Client: The target is the homeobox domain-containing protein from Vairimorpha necatrix: MNNFLDDNTLAEALFGLIKLKKENKRYKPRSYTQVKEYVLFHTYERVQWPSLNLVEDLSVLLDLNINSIKWWFQKKRRNMTPEERKNKNCDDVDRKYLLYLYKWANVLNSEKK

The starting minibinder is: MTKKERMRREYDYEAEKARKVLGAYYEKLKRGEMSDEQLDDYIFLAELYASVTEEYKEKGYLN

Here is the predicted structure of the unmutated complex.
Amino acid sequence: MNNFLDDNTLAEALFGLIKLKKENKRYKPRSYTQVKEYVLFHTYERVQWPSLNLVEDLSVLLDLNINSIKWWFQKKRRNMTPEERKNKNCDDVDRKYLLYLYKWANVLNSEKK
Amino acid sequence: MTKKERMRREYDYEAEKARKVLGAYYEKLKRGEMSDEQLDDYIFLAELYASVTEEYKEKGYLN
């Protein structure tokens, strides 16, 4: 269904182009430490044990290595109470939601020259 | 396969996906069916597509 437009198709196209920019070492997200933590924190709210695919998407989006992201999630989980562990949320986070979070971090006054 | 050939192949694959999405959004725009959020998404994709294309041309991967 290549002619079928939806939010997932947009997300796949955007992630693909970001990967091409990273191959040229030209992807420089406007993600200072505060912005990177915003995306990681709100992803953590949805899923505390991210799949490898989610970690890879975060790595691409935020330009962080996979181990740094895995360590960040592990560190956050160390602070979970036993009650929080019983109520853990294992829903996945799709690329559409990640791009929403990223737009909060980059879209304001993202005029490019 | 050379690096140049690989980069061109990767560009062709991703750029084709982006062009199809941009075309679909353009048709929605012409029909007046695009929300403000969708317009922002369209612009973001278009700018990123143009940026990637310019970079790959500068590197000589496209010709």

Consultant: Every structure and binding outcome here is a prediction, with no measured affinity behind it.

Client: The first step changes the binder's E to Y at position 14, L to Q at position 48 and E to L at position 55. On the target, E14 touches G16 and L20, L48 touches L17 and K21, and E55 salt-bridges K21 and meets R26. Keep, cut, or indifferent?

Consultant: Keep; predicted binding improves, making this the template, our best design so far. Y14 retains its partners, Q48 meets target L14 and L17 and hydrogen-bonds K21, and L55 lies against K21 and N24. Q48's amide may compensate for the lost salt bridge, but no substitution earns credit alone.

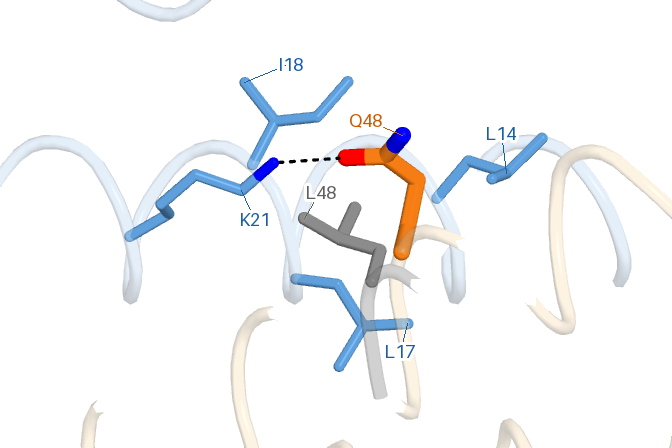
Binder L (gray) to Q (orange) at position 48, with target L14, L17, I18 and K21 in blue. Here and below, any dashes link polar atoms that lie close in one sampled model; a bond that most other predictions lack is treated as absent in the text.

Client: Next come Y to W at position 14, K to R at position 17 and K to I at position 20. The old residues contact target G16 and L20, E12, and F4, respectively. Stronger or weaker?

Consultant: Neither; predicted binding is equivalent, so the template stays. W14 adds target E12, while R17 loses the salt bridge and I20 leaves F4. Gains and losses may cancel.

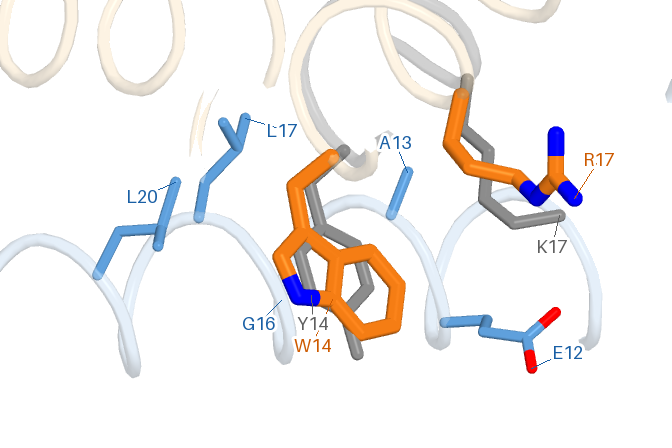
Y to W at position 14 and K to R at position 17, near target E12, G16 and L20.

Client: Are E to I at position 10, F to Y at position 44 and L to K at position 45 tolerated? On the target, E10 touches L20, F44 touches L14 and K103, and L45 touches L10 and L14.

Consultant: No, predicted affinity falls sharply, and no reliable complex emerges. Burying lysine's charge among leucines is a plausible cause.

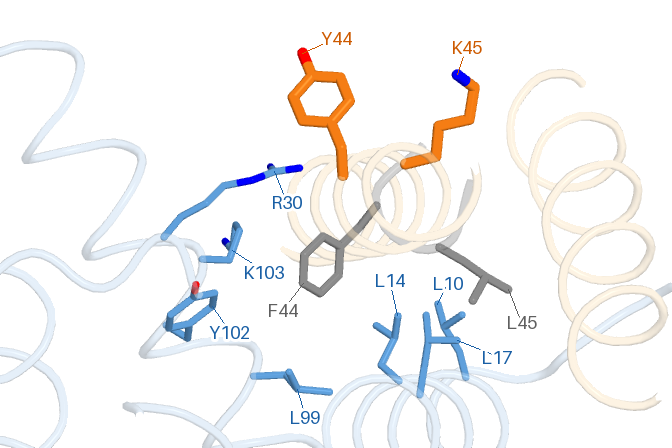
F to Y at position 44 and L to K at position 45, near target L10, L14 and K103.

Client: Give me a call on V to M at position 21, where valine only grazes target F4, T9 and L10.

Consultant: Keep; modelled binding improves, and this becomes the template. M21 settles against target L5, T9 and L10. Its longer, flexible side chain probably fills nonpolar space that valine cannot reach.

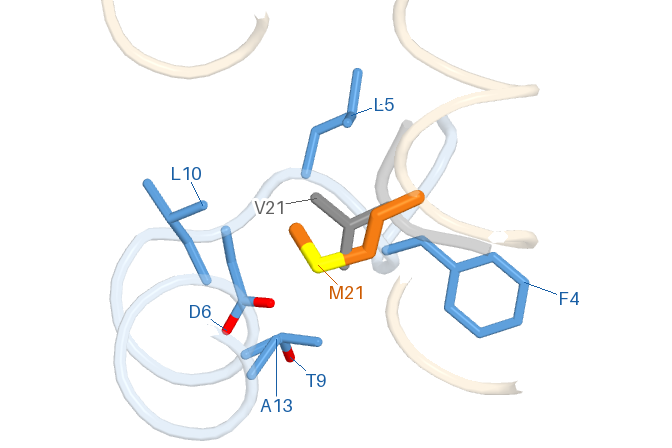
V to M at position 21, near target L5, T9 and L10.

Client: Take E to D at position 10, L to G at position 45 and Q to A at position 48. These touch target L20, L10 and L14, and L14, L17 and K21, respectively. Stronger or weaker?

Consultant: Far weaker in the prediction, with no dependable placement. Trimming positions 45 and 48 probably hollows out the interface, and glycine may loosen the helix.

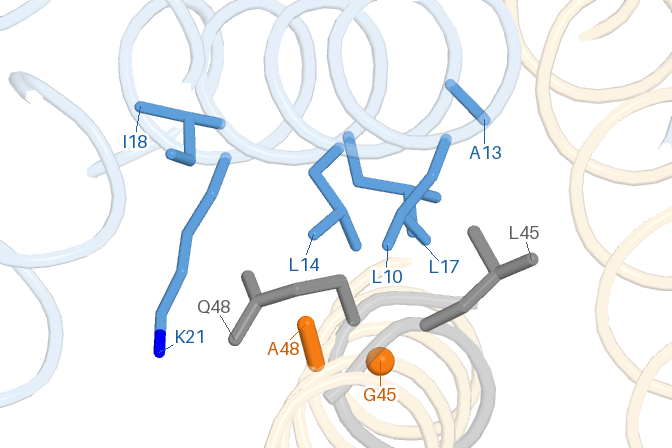
Q to A at position 48 and L to G at position 45, near target L10, L14 and K21.

Client: Does affinity survive F to I at position 44, Q to K at position 48 and L to M at position 55? On the target, F44 now contacts L14, L99, Y100 and K103, Q48 hydrogen-bonds K21, and L55 meets K21 and N24.

Consultant: No, the computed loss is large and the arrangement uncertain. K48 could repel target K21, and isoleucine may cover less surface than the ring.

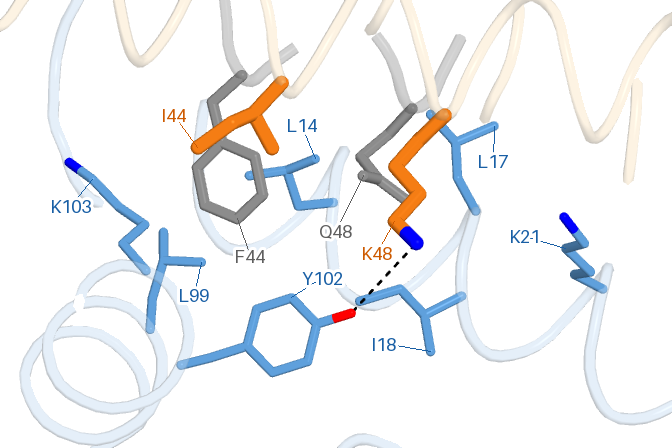
Q to K at position 48 and F to I at position 44, near target L14, K21 and L99.

Client: L to F at position 45 alters the residue against target L10 and L14. Keep or cut?

Consultant: Cut; predicted binding worsens greatly, without a credible complex. Both residues are hydrophobic, so shape probably matters: a rigid ring may not fit where leucine does.

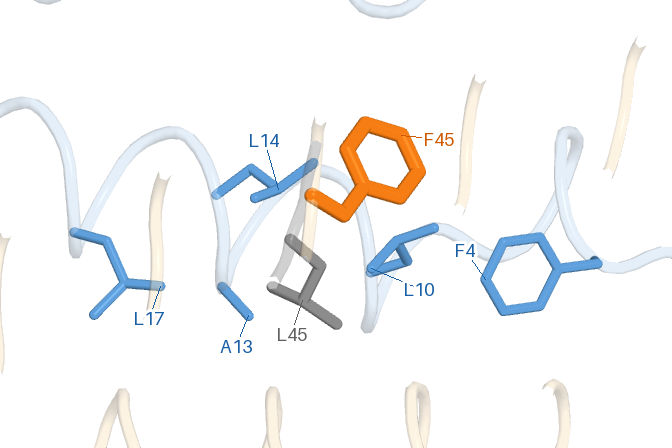
L to F at position 45, near target L10, A13 and L14.

Client: Now Q to E at position 38, V to I at position 52 and Y to R at position 61. Q38 has no steady partner, V52 touches target L17 and L20, and Y61 hydrogen-bonds target N24. Stronger or weaker?

Consultant: Stronger, as modelled, and all three enter the template. I52 adds target K21, and binder E47 gains a salt bridge to target K103. E38 has no steady partner either, and R61 sits near the like-charged target R26. Fuller packing by isoleucine may help, though it is not isolated.

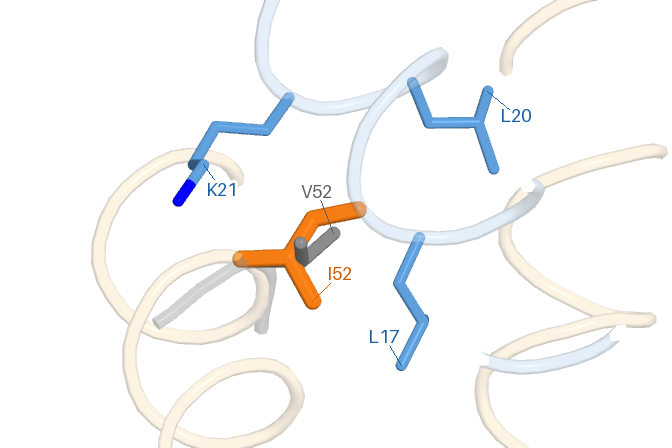
V to I at position 52, near target L17, L20 and K21.

Client: Are K to F at position 17, M to Y at position 21 and Y to V at position 56 tolerated? On the target, K17 salt-bridges E12, M21 contacts F4, L5, T9 and L10, and Y56 hydrogen-bonds L20's backbone and touches N24.

Consultant: No, predicted affinity drops steeply, leaving no trustworthy structure. F17 and V56 cannot make those polar bonds, and Y21 may crowd its site.

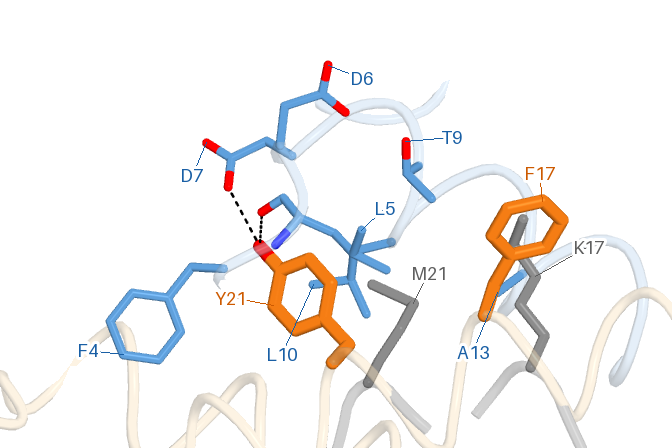
M to Y at position 21 and K to F at position 17, near target F4, L5 and T9.

Client: Your call on D to E at position 41? D41 touches target L10, salt-bridges K96 and hydrogen-bonds Y100.

Consultant: Cut; computed binding worsens. E41 retains target L10 and K96 but loses the hydrogen bonding to Y100. The charge is unchanged, so the extra length probably misplaces the carboxylate.

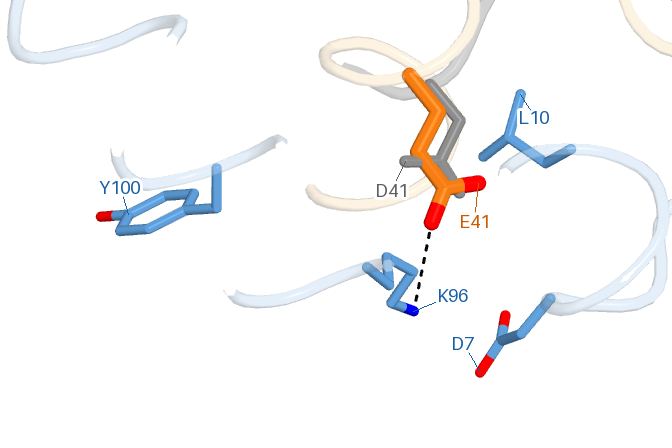
D to E at position 41, near target L10, K96 and Y100.

Client: Consider E to D at position 10, K to D at position 17 and F to Y at position 44. The old residues meet target L20, E12, and the patch around L14 and L99, respectively. Stronger or weaker?

Consultant: Much weaker by prediction, with no clear binding mode. D17 would face target E12 with a like charge, though either other substitution could contribute.

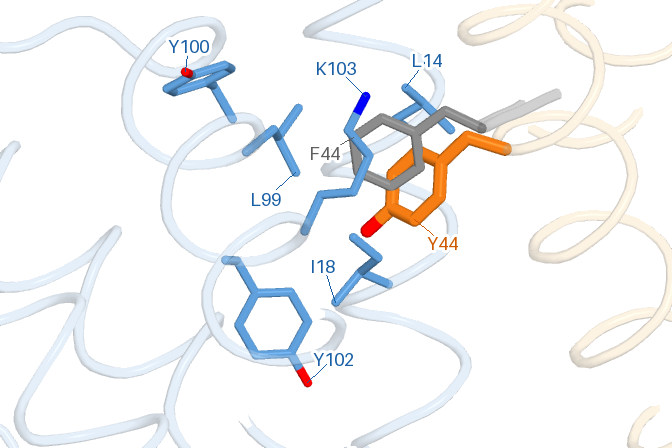
F to Y at position 44, near target L14, L99, Y100 and K103.

Client: Does the binder tolerate M to L at position 21, Y to H at position 25 and Y to V at position 56? M21 and Y25 both touch target L5, while Y56 holds target L20 and N24.

Consultant: No, much of the predicted affinity goes, and placement is unreliable. Smaller side chains at both ends of the interface may weaken its grip.

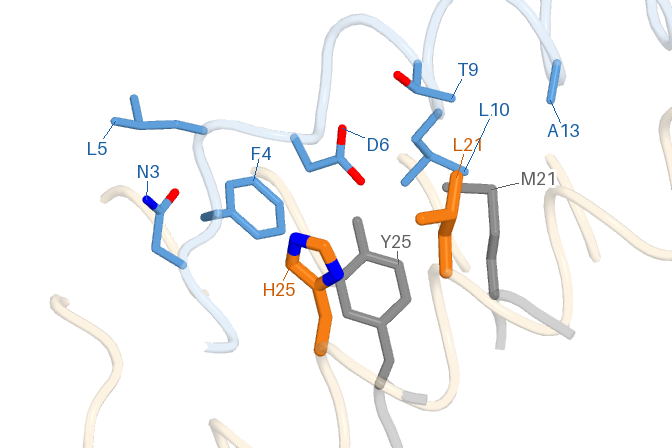
M to L at position 21 and Y to H at position 25, near target F4, L5 and L10.

Client: Keep or cut M to V at position 21, I to L at position 52 and Y to F at position 56? On the target, M21 covers F4, L5, T9 and L10, I52 covers L17, L20 and K21, and Y56 bonds to L20's backbone.

Consultant: Cut; modelled binding is far worse. L52 retains its partners, but V21 hardly reaches the target, and F56, lacking the hydroxyl, loses the hydrogen bond. Those losses seem the likelier causes.

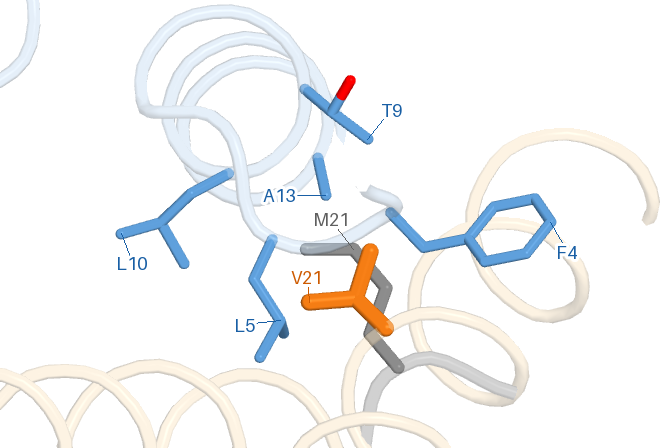
M to V at position 21, near target F4, L5 and T9.

Client: Try R to H at position 6, M to E at position 21 and D to I at position 41. R6 and D41 salt-bridge target E23 and K96, respectively, and M21 lies by target L5 and L10. Stronger or weaker?

Consultant: Far weaker in the model, which finds no convincing fit. The salt bridges probably go, and E21 would bring charge into a largely nonpolar site.

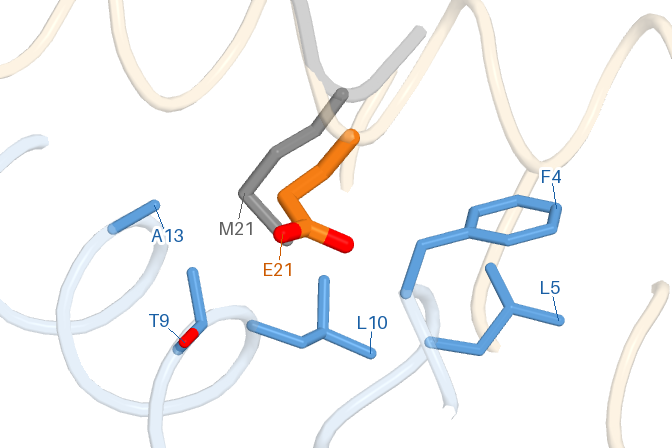
M to E at position 21, near target F4, L5 and L10.

Client: Are Y to H at position 14, F to W at position 44 and Y to N at position 56 tolerated? On the target, Y14 spans E12, A13, G16 and L20, F44 meets L14, L99, Y100 and K103, and Y56 holds L20 and N24.

Consultant: No, expected affinity falls heavily. W44 keeps its partners, but H14 retains only target G16 and L20, and N56 just brushes N24. Losing the tyrosines' reach may explain it.

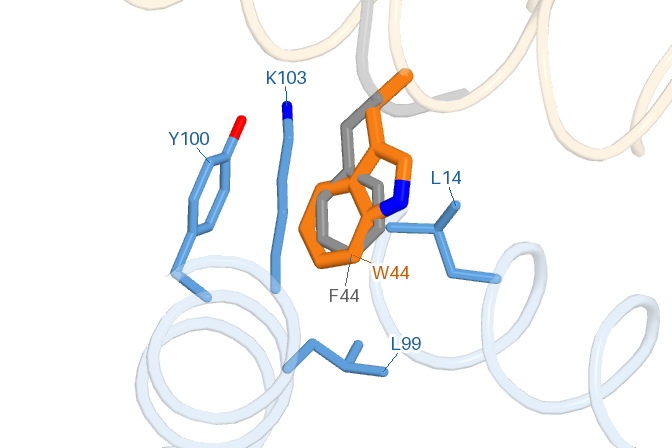
F to W at position 44, near target L14, L99, Y100 and K103.

Client: What about M to V at position 21 alone, replacing the residue against target F4, L5, T9 and L10?

Consultant: Cut; predicted binding worsens greatly. V21 only skims those residues. This substitution suffices for a large loss, supporting the idea that the site needs methionine's reach.

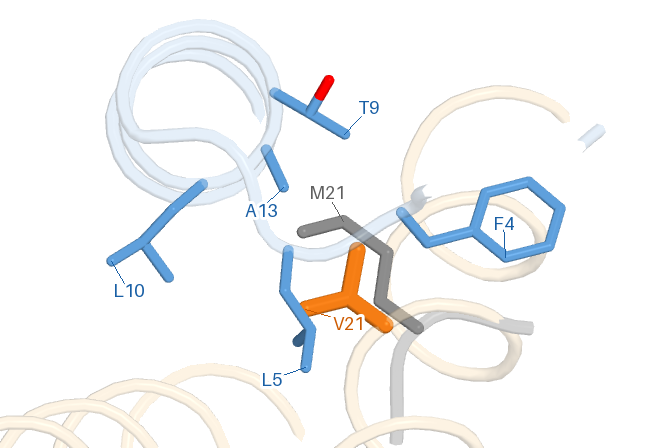
M to V at position 21, beside target F4, L5, T9 and L10.

Client: Next are K to H at position 3, M to N at position 7 and A to V at position 18. K3 grazes target E23, M7 rests against it, and A18 grazes target L17. Stronger or weaker?

Consultant: Much weaker, as computed. H3 has no steady partner, N7 meets target L20, and V18 meets A13 and L17. The binder shifts and its R6 loses the salt bridge to target E23, perhaps because the bulkier valine displaces the helix.

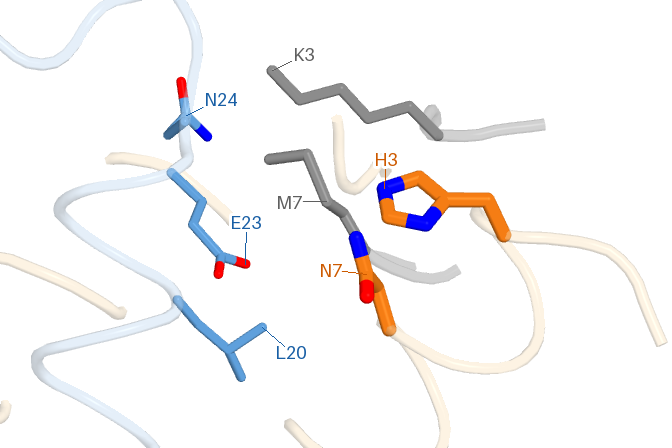
M to N at position 7 and K to H at position 3, near target L20, E23 and N24.

Client: Does affinity hold with Y to L at position 11, D to E at position 41 and S to T at position 51? On the target, Y11 skims L20, D41 bonds to K96 and Y100, and S51 hydrogen-bonds K21.

Consultant: No, predicted affinity declines. L11 rests against target L20, but E41 and T51 lose the hydrogen bonds to Y100 and K21. E41 alone may account for the decline.

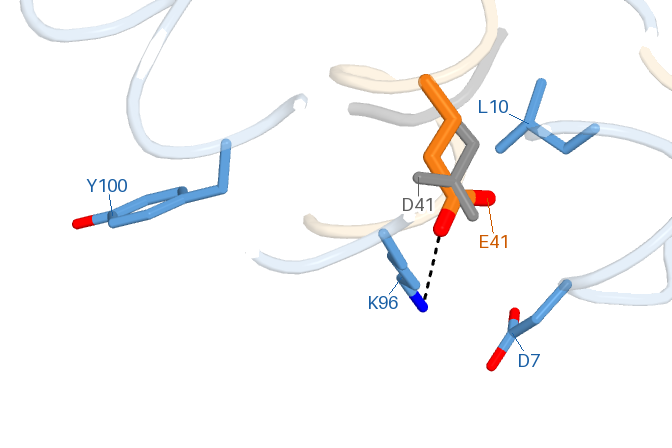
D to E at position 41, beside target D7, K96 and Y100.

Client: Your call on M to R at position 7, D to E at position 41 and Y to L at position 56? On the target, M7 touches E23, D41 bonds to K96 and Y100, and Y56 bonds to L20's backbone.

Consultant: Cut; modelled binding is far worse, although R7 salt-bridges target E23. E41 again loses Y100, and L56 loses the backbone bond, which may deepen the drop.

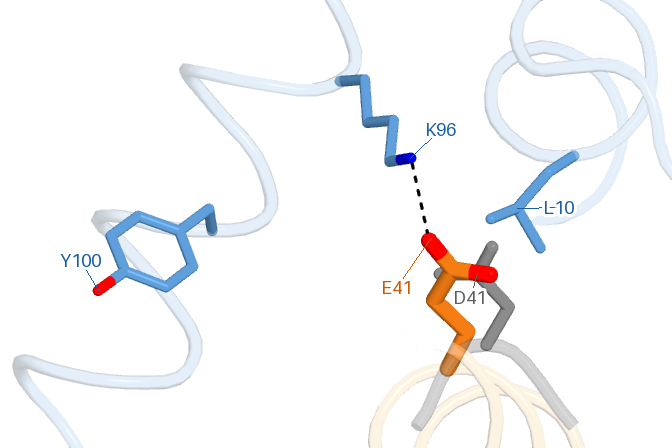
D to E at position 41, with target L10, K96 and Y100.

Client: Which design is best overall?

Consultant: The template from step eight, predicted to bind far better than the start, with a confidently modelled interface. It carries Y14, M21, E38, Q48, I52, L55 and R61: MTKKERMRREYDYYAEKARKMLGAYYEKLKRGEMSDEELDDYIFLAEQYASITELYKEKGRLN

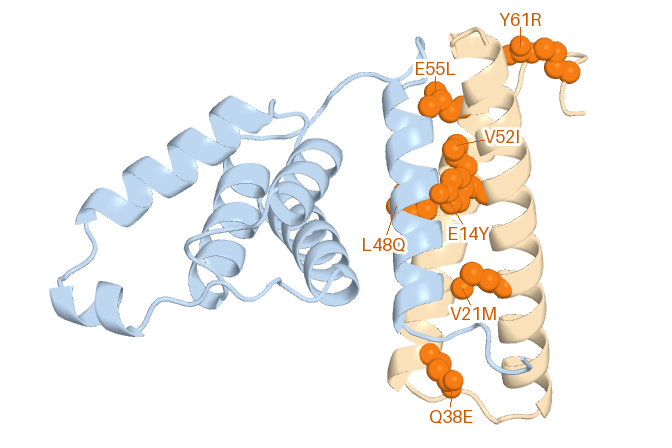
The final complex, with the target pale blue, the binder pale orange and side chains that differ from the start as orange spheres.

Client: What does this target want from a binder?

Consultant: The predictions favor well-fitted nonpolar side chains along its leucine-rich helix, edged with precise polar bonds. Single substitutions give the clearest evidence: long, flexible M21 for target F4, L5, T9 and L10; aliphatic L45 for target L10 and L14; and short, acidic D41 for target K96 and Y100.

Grouped substitutions suggest, less firmly, aromatics at binder positions 14 and 44, hydrophobic I52 and L55, hydrogen-bonding Q48 and S51 facing target K21, and Y56 with its hydroxyl on target L20's backbone. The predictions argue against valine at binder position 21, phenylalanine at 45 and glutamate at 41, and probably against charges at 21 or 45 and replacing Y56.